The feature to look at first on this target is a cysteine. It sits on a helix with acidic residues and arginines close by, so a binder arriving here meets a small sulfur-bearing side chain inside a strongly charged patch. The target is the regulatory protein Spx from Lentilactobacillus, and the binder is a nanobody, a single antibody domain that makes contact mostly through three loops, CDR1, CDR2 and CDR3.

No binding has been measured here: every structure and every outcome is computed.

Target sequence: MKVNLLSTPSCTSCRKAKQWLIDHNVEFVERNIFANPLSEQELKQIFMLSEGGTDDVISTRSFVFDQCKDKMSSMTISQVISLLAIHPELIRRPILMDSKRIEFGFNEDEIRCFLPRVTRKCELEQMVREAL

Starting nanobody sequence: QVQLQESGGGLVQAGGSLRLSCAASGTTYRFFVMGWYRQAPGKERELVAGILRDGDATYADSVKSRFTISRDNAKNTVYLQMNSLKPEDTAVYYCAAALGRGRGGAYWGQGTQVTVSS

Modelled complex:
């Protein structure tokens, strides 16, 4: 039902995602993942919902990524999860998720999946015609 | 190079069914929207159905309830199940895909012929 917004304080895209949720009257709970880190079990769920696995979840712009990127290519998913639990700065932000779906980053087209079904249907044909 | 390849077209008698497929290759793009257009001889190309990554789909009124669009995001493939086909469904069917509104336009397949005989 409610959207979980996984964010950090100094994140411009996170602020944009929060404002988008407010502007569209989407109920959400925000979690600062530096202050309240994700568990390995929560990270497993994030990977299960993701389409691209590590390509979606891992931020490649952190200093920590530069330090471990060569080793990371040979890691199993379980090893990656253990690493992300220790180094949350490696996690791409924001993450918007509920029990059924997950989106990484702020993309206005993609995150509209969190809108009510009625709203989505009202805009759908126009969006398809504009994109195609 | 991004390539969209349609398959599944052909000749079918009125009342019959066909299933079109379109696979995107040469890319790791995850398309926001995929869909089908069709063009009959002497007519303008028209939207038949479109589907977003989350599965939300829209249909032209003329095909509503008879056609079903679906997609497999892992395979970068979109499908069109066409039931209860009518002679007026005869057209070249084109697959289309886009990253989003205003994000570099759409990619198009070369088309596949569907012919419905009475």
């Amino acid at each position: 039902m409610k959207v979980n917004l996984l964010s950090t304080p100094s994140c411009t895209s996170c602020r944009k995602a929060k404002q988008w949720l407010i502007d569209h009257n989407v109920e959400f709970v925000e979690r600062n993942i530096f202050a309240n880190p994700l568990s390995e079990q929560e990270l497993k769920q994030i990977f299960m919902l993701s389409e691209g696995g590590t390509d979606d979840v891992i931020s490649t712009r952190s200093f920590v990524f530069d330090q471990c990127k060569d080793k990371m290519s040979s890691m199993t998913i379980s090893q990656v999860i253990s690493l992300l639990a220790i180094h949350p700065e490696l996690i791409r932000r924001p993450i918007l998720m509920d029990s059924k779906r997950i989106e990484f980053g702020f993309n206005e087209d993609e995150i509209r999946c969190f809108l009510p079904r009625v709203t989505r249907k009202c805009e759908l044909e126009q969006m398809v015609r504009e994109a195609l | 190079q991004v390539q969209l390849q349609e398959s599944g077209g052909g000749l079918v008698q009125a009342g019959g069914s066909l299933r079109l497929s379109c696979a995107a290759s040469g890319t790791t793009y995850r398309f926001f929207v995929m869909g089908w257009y069709r063009q009959a001889p002497g007519k303008e190309r028209e939207l038949v159905a479109g589907i977003l990554r989350d599965g939300d789909a829209t249909y032209a009124d003329s095909v509503k309830s008879r056609f079903t669009i679906s997609r497999d995001n892992a395979k970068n493939t979109v499908y069109l199940q066409m039931n209860s086909l009518k002679p007026e469904d005869t057209a070249v069917y084109y697959c289309a895909a886009a990253l989003g509104r205003g994000r570099g336009g759409a990619y198009w397949g070369q088309g596949t012929q569907v012919t419905v005989s009475s």

Residues are numbered sequentially along each chain. The cysteine is C113 of the target. Around it lie the target's acidic residues E51, E103, D109, E110, E125 and E130, and its basic residues R112, R120 and R129. Further along is a greasy strip: L124, M127, V128, A131 and L132.

The starting nanobody answers both features. Its arginines R30, R53 and R101 pair with target acids, its D56 pairs with target R120, and its V33, L47 and L52 cover the greasy strip. Mutations are tried on the best design so far, which I call the reference.

## Candidate 1: D54F

We begin in CDR2 of the binder, at the residue that faces the cysteine, with the mutation D54F. Variant D54F, scored against the target: a predicted gain in affinity.

In the reference, D54 rests against target C113 and makes no other contact. F54 rests against the same cysteine, and the neighbouring binder residue D56 now also lies against target R120. A likely reason is that a large aromatic ring covers the cysteine better than a small charged group, which gains little from it. F54 goes into the reference.

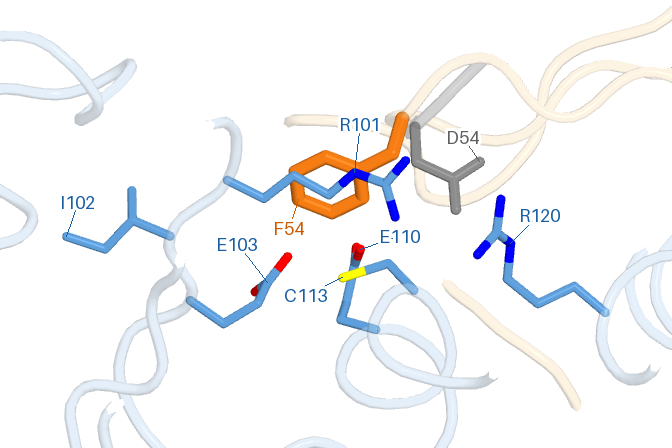
Close-up of D54F, with the old side chain in gray, the new one in orange and target residues including C113, E110 and R120 in blue. These views use one predicted model apiece and draw its polar contacts as dashes; the text goes by what most predictions agree on, which may be fewer bonds.

## Candidate 2: R101K

Now CDR3, and a swap of one positive residue for another: R101K. It is predicted to render the binder less potent at binding the target than the reference.

R101 is a busy residue. Its side chain forms salt bridges with target D109 and E130 and lies along M127 and A131, while its backbone hydrogen-bonds to D109. All this happens with target R112, a like charge, close by. With K101, only the backbone hydrogen bond remains. Lysine keeps the charge but lacks arginine's broad, flat head group, and that probably costs it the double pairing. The reference keeps R101.

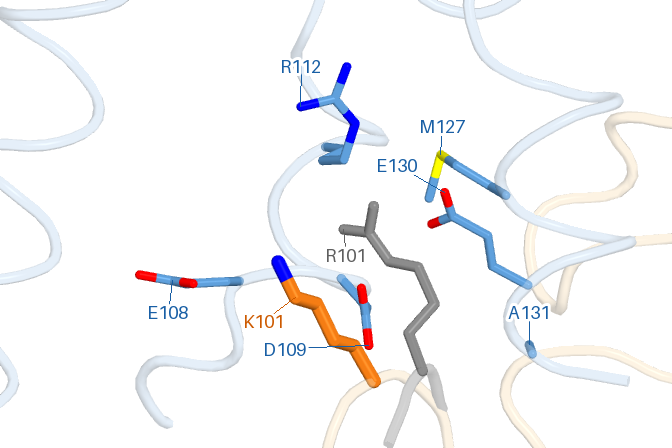
Close-up of R101K with target residues D109, R112, M127, E130 and A131.

## Candidate 3: R30T and F54Y

Two mutations together: R30T in CDR1, and F54Y at the CDR2 position facing the cysteine. Under this double variant, interaction with the target is predicted to be strongly disfavoured.

R30 starts with salt bridges to two target acids, E51 and D56 (the target's own D56, not the binder's). T30 has no charge and little reach, and is left with only a marginal brush against E51. Y54, meanwhile, stays against C113 and adds a hydrogen bond to target E103. The lost charge pairing is the likelier culprit, but the two mutations arrive together, so neither can be blamed outright. The reference stays put.

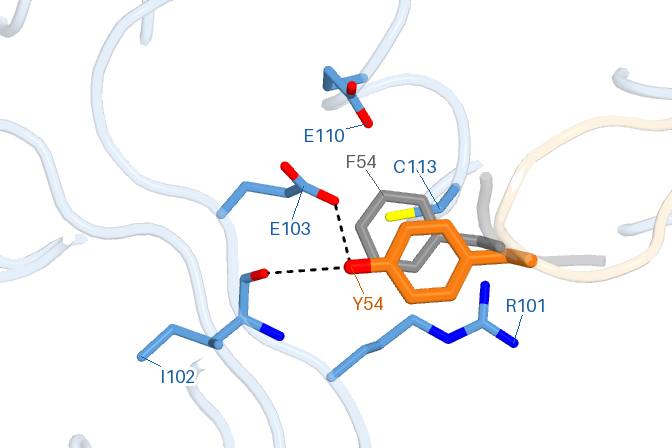
Close-up of F54Y, one of the two mutations, with target residues E103, E110 and C113.

## Candidate 4: V33S

Back to CDR1, at a residue over the greasy strip: V33S. Placed in the reference, this mutation is predicted to shift binding unfavorably, and by a wide margin.

V33 nestles against target V128 and L132. For S33 the model cannot settle on a reliable placement of the binder, so there are no new contacts to read. Serine is smaller and polar, and it presumably offers these two greasy side chains much less than valine does. V33 remains.

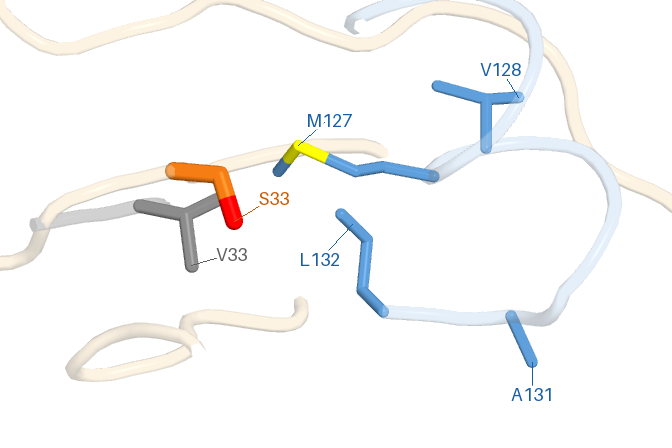
Close-up of V33S with target residues V128, A131 and L132.

## Candidate 5: D56R

In CDR2, a negative residue becomes a positive one: D56R. Variant D56R, scored against the target: a large predicted loss in affinity.

Binder D56 forms a salt bridge with target R120 and also touches L124. The variant gives no trustworthy pose, so its contacts stay unknown. The chemistry is still suggestive: an arginine here would put like charge against R120, where the reference has an attraction. D56 stays.

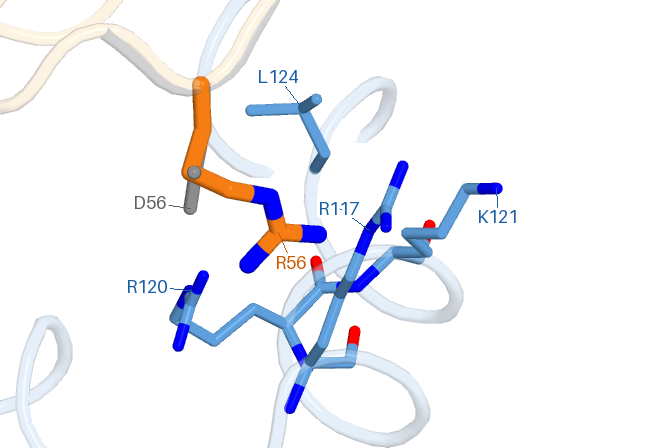
Close-up of D56R, laid onto the earlier design's pose, with target residues R120 and L124.

## Candidate 6: R53W and T58W

Two tryptophans enter CDR2 at once, R53W and T58W. The pair is predicted to render the binder far less potent than the reference.

R53 holds salt bridges with three target acids, E51, E103 and E110. W53 keeps only a packing contact with E103. At the other position, T58 touches L124, E125 and V128, while W58 touches L124, E125 and R129. Elsewhere, R30 picks up a salt bridge with E110, but A96 in CDR3 comes away from L132. An uncharged ring cannot replace R53's charge pairing, which may be much of the cost, though the share due to each tryptophan is unknown. Neither is kept.

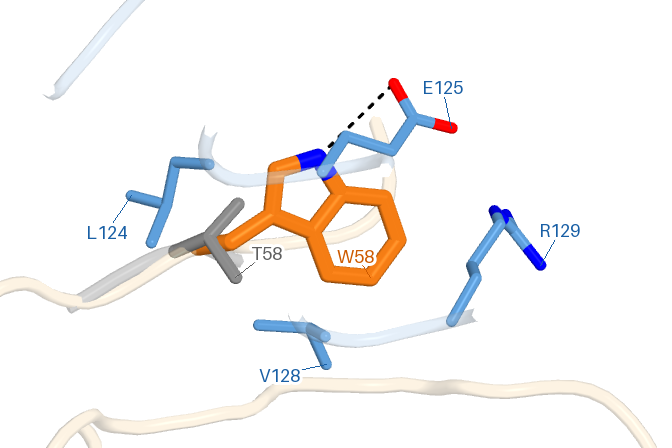
Close-up of T58W, one of the two mutations, with target residues L124, E125, V128 and R129.

## Candidate 7: R53Q and T58N

The same two CDR2 positions, now with polar amides: R53Q and T58N. Under this variant, interaction with the target is predicted to be strongly disfavoured.

The starting contacts are those we have just seen: three salt bridges from R53, and packing from T58 onto L124, E125 and V128. The model finds no dependable pose for the variant, so we cannot say what Q53 or N58 touches. Glutamine is polar but uncharged, so it cannot form R53's salt bridges, and that may contribute. Once more the two effects are not separated, and the reference is unchanged.

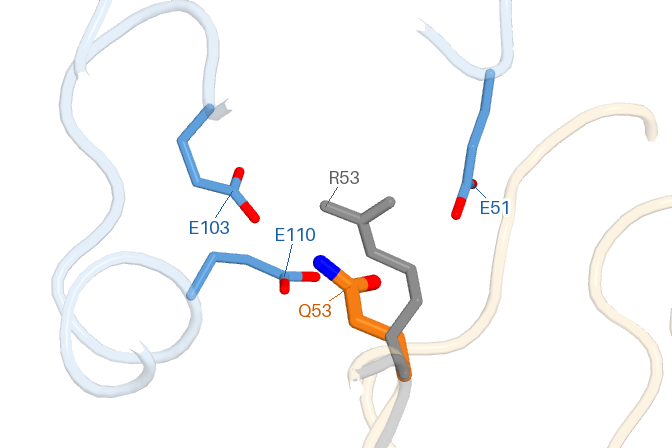
Close-up of R53Q, one of the two mutations, laid onto the earlier design's pose, with target residues E51, E103 and E110.

## Candidate 8: F54T

We return to the residue over the cysteine, this time alone: F54T. Placed in the reference, it is predicted to shift binding unfavorably.

F54 lies against target C113. T54 hardly reaches it, and binder D56 loses its packing against R120 as well, the same contact that appeared when F54 came in. Threonine is probably just too small to cover this spot. The reference keeps its phenylalanine.

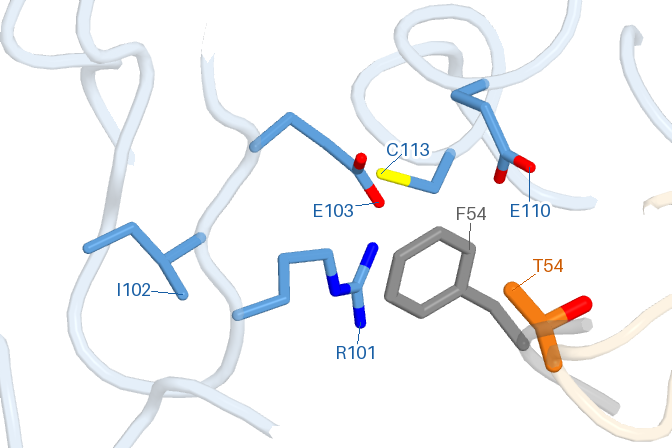
Close-up of F54T with target residues E103, E110 and C113.

## Candidate 9: R53S

Position 53 in CDR2 now changes on its own, from a long charged residue to a very small one: R53S. Variant R53S, scored against the target: a predicted gain in affinity.

On paper this gives up a lot. R53's three salt bridges go, and S53 makes one hydrogen bond, to target E110. But look at the neighbour in CDR1. R30 drops its salt bridge with the target's D56 and gains new ones with E103 and E110, while keeping E51. F54 also comes to rest on E110. One reading is that two arginines were competing for the same acids, and the small serine leaves room for R30 to serve them. S53 joins the reference.

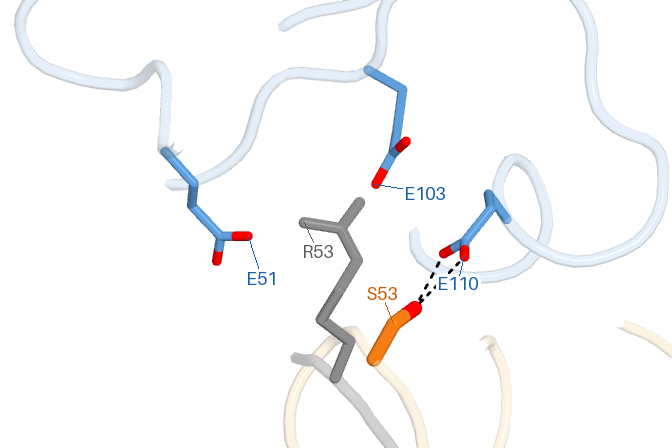
Close-up of R53S with target residues E51, E103 and E110.

## Candidate 10: R30H

That puts the spotlight on R30, and the next mutation is R30H. It is predicted to render the binder far less potent than the reference.

R30 now bridges E51, E103 and E110. H30 manages a single hydrogen bond, to E110. Histidine is shorter than arginine and mostly uncharged at neutral pH, so it is a poor stand-in among three acids. R30 stays.

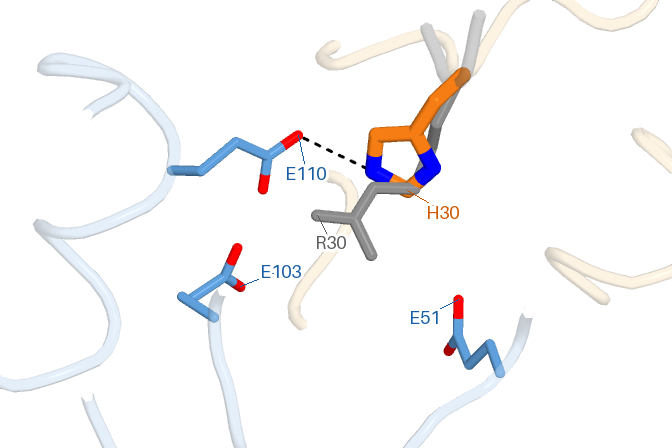
Close-up of R30H with target residues E51, E103 and E110.

## Candidate 11: R30N

Same position, different replacement: R30N. Under this variant, interaction with the target is predicted to be strongly disfavoured.

All three salt bridges vanish, and N30 finds no lasting partner on the target. The disturbance spreads: binder N73, in the framework, comes away from E51, and R101 comes away from A131. Asparagine is short and neutral, so the likely problem is again missing charge and reach. The reference holds.

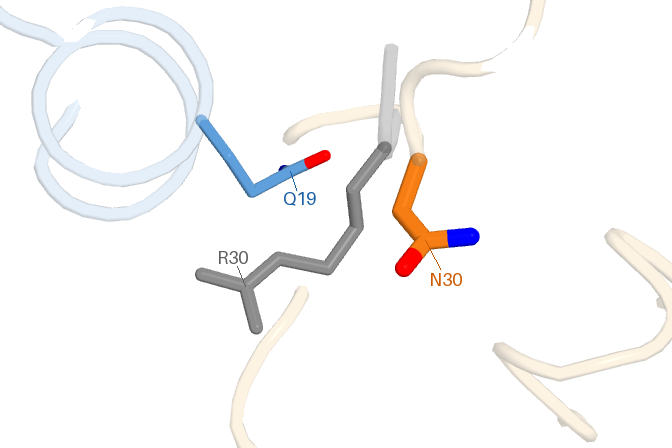
Close-up of R30N, with the old binder laid onto the new pose and target residue Q19 drawn.

## Candidate 12: D56H and R101H

Two charged residues become histidines, D56H in CDR2 and R101H in CDR3. Placed in the reference, the pair is predicted to shift binding unfavorably, and by a wide margin.

In the reference, D56 pairs with target R120 and touches L124, while R101 pairs with D109 and lies on M127 and A131. No convincing pose emerges for the variant. Histidine carries no negative charge to offer R120 and is a weaker positive partner for D109, so either swap could hurt. The test cannot tell us which matters more. Both original residues stay.

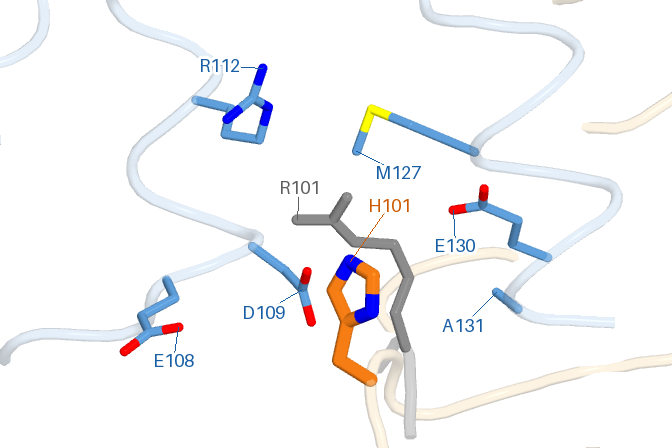
Close-up of R101H, one of the two mutations, laid onto the earlier design's pose, with target residues D109, R112, M127 and E130.

## Candidate 13: L52Q

Still in CDR2, a greasy residue becomes a polar one: L52Q. Variant L52Q, scored against the target: a large predicted loss in affinity.

The contact list looks almost innocent. L52 packs against target L124, and so does Q52. Around it, F54 trades E110 for R120, and R101 loses A131. Those shifts are modest beside the size of the loss. A polar amide is a poorer match for leucine, which may be part of the story, but the contacts alone do not account for it. L52 stays.

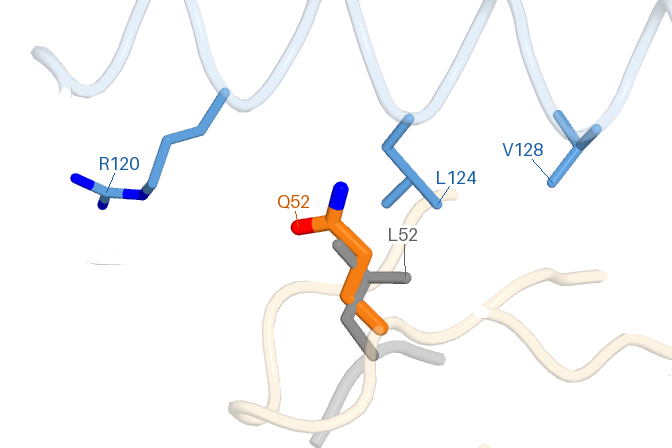
Close-up of L52Q with target residues R120, L124 and V128.

## Candidate 14: F31R

Here is a CDR1 residue at the margin of the interface: F31R. It is predicted to render the binder far less potent than the reference.

F31 makes only fleeting contact with target E110, so one might expect an arginine to find a welcome there. Instead the model gives no reliable pose, and the contacts offer no explanation. Opposite charge nearby is evidently no guarantee. F31 stays.

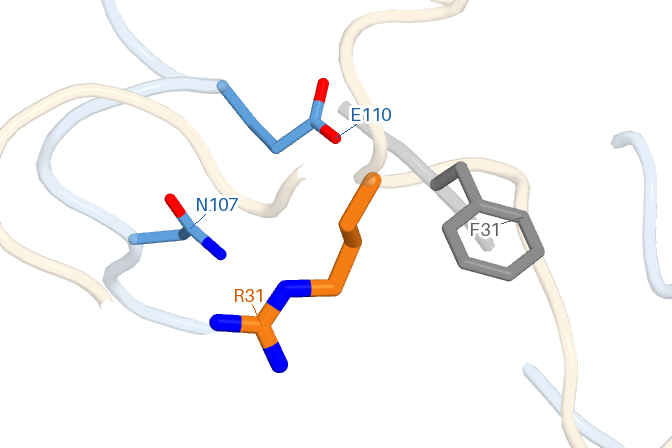
Close-up of F31R, laid onto the earlier design's pose, with target residues N107 and E110.

## Candidate 15: Y29S and T58Y

Two mutations again: Y29S in CDR1 and T58Y in CDR2. Under this variant, interaction with the target is predicted to be favoured.

Position 29 has no steady contact with the target before or after. At position 58, threonine touches L124 and V128, whereas Y58 touches L124 and E125 and hydrogen-bonds to E125. R101 also regains its packing on E130. Tyrosine offers both a ring and a hydroxyl, which suits a spot with a leucine beside an acid. That makes T58Y the easier change to credit, but Y29S was never tested alone. Both enter the reference.

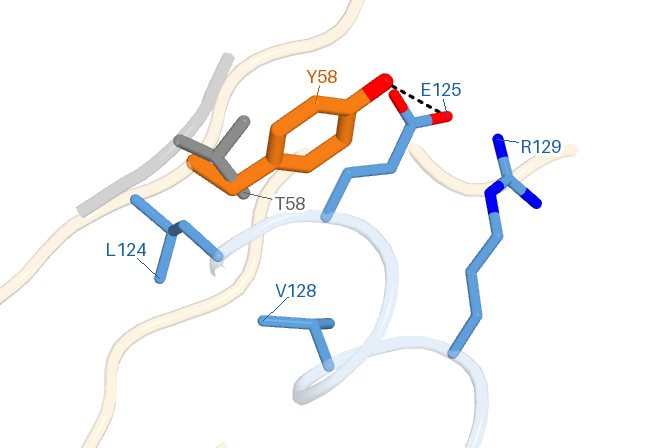
Close-up of T58Y, one of the two mutations, with target residues L124, E125, V128 and R129.

## Candidate 16: Y58V

Position 58 is now probed alone: Y58V. Placed in the reference, it is predicted to shift binding unfavorably.

V58 still packs on L124 and E125 and even adds V128. F54 and D56 both gain packing on R120. What goes is the hydrogen bond to E125, along with R101's contact with E130. Valine has no polar group in its side chain, so the lost hydrogen bond is a reasonable suspect. Y58 stays.

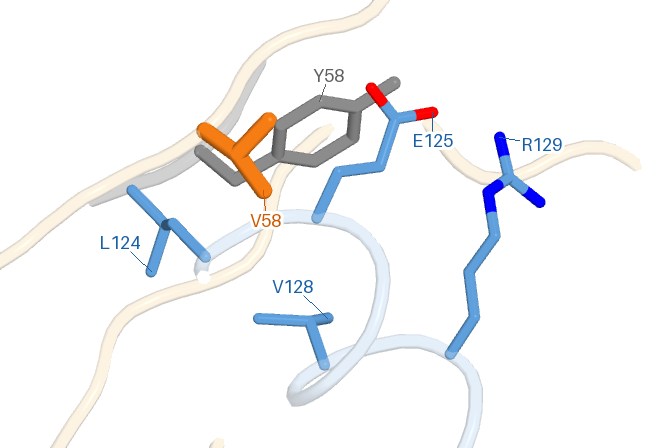
Close-up of Y58V with target residues L124, E125, V128 and R129.

## Candidate 17: F54Y and Y58T

Finally, two CDR2 mutations together: F54Y and Y58T. Variant F54Y with Y58T, scored against the target: a predicted loss in affinity.

The mutated positions themselves look healthy. Y54 keeps E110, R112 and C113 and adds R120, and T58 keeps L124, E125 and its hydrogen bond. The losses are elsewhere: V33 leaves V128 and A131, and L47 leaves R129. F32 gains E110, and the side chain of Y37 gains a hydrogen bond to the backbone of V128. Weaker greasy packing around V33 may explain the loss, but which mutation causes it stays open. The reference is unchanged.

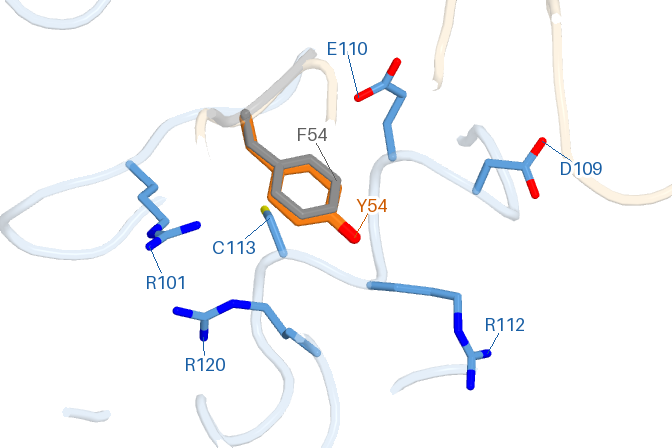
Close-up of F54Y, one of the two mutations, with target residues E110, R112, C113 and R120.

## The design we end with

The best design is therefore the reference as it stood after Y29S and T58Y came in. It carries four changes from the start, Y29S, R53S, D54F and T58Y, and is predicted to bind far better than the starting nanobody.

Final nanobody sequence: QVQLQESGGGLVQAGGSLRLSCAASGTTSRFFVMGWYRQAPGKERELVAGILSFGDAYYADSVKSRFTISRDNAKNTVYLQMNSLKPEDTAVYYCAAALGRGRGGAYWGQGTQVTVSS

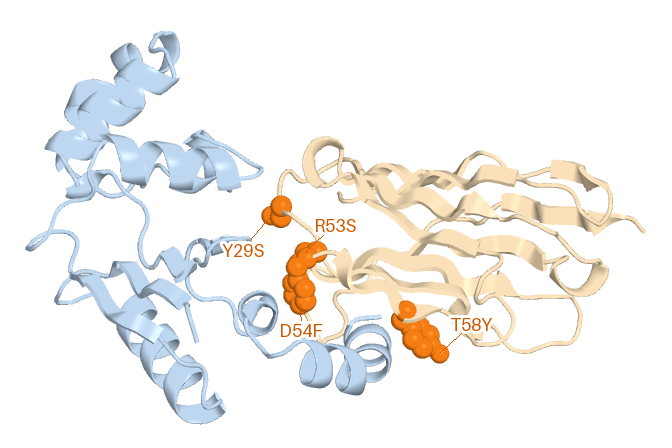
The whole final complex, with the target in pale blue, the binder in pale orange and the side chains that differ from the start as orange spheres.

## What this target wants from a binder

The predictions favor a binder that places its charges precisely. At position 30 they favor arginine, long and positive, reaching E51, E103 and E110: histidine and asparagine each fare far worse alone, and threonine does so in company. At 101 they favor arginine again, for D109 and E130. Lysine falls short, and histidine was tried only alongside another change. At 56 they favor a negative residue facing R120, and arginine there is strongly disfavoured.

Over C113, position 54 favors phenylalanine to aspartate or threonine. Tyrosine was tested only in pairs that lost, so it remains undecided. Next door, position 53 favors a small serine to arginine, apparently because R30 can then take the acids. Tryptophan and glutamine fared badly there, but always with a second change at 58.

Position 58 favors tyrosine to valine, and probably to threonine, although that comparison always came with another mutation. Along the greasy strip, the predictions favor valine at 33 and leucine at 52, and disfavor the polar replacements tried.

What to avoid, then, is positive charge facing R120, short or neutral stand-ins for R30, and polar side chains against V128, L132 and L124. F31R adds a caution: an arginine near an acid can still be predicted to fail, for reasons the contacts do not show.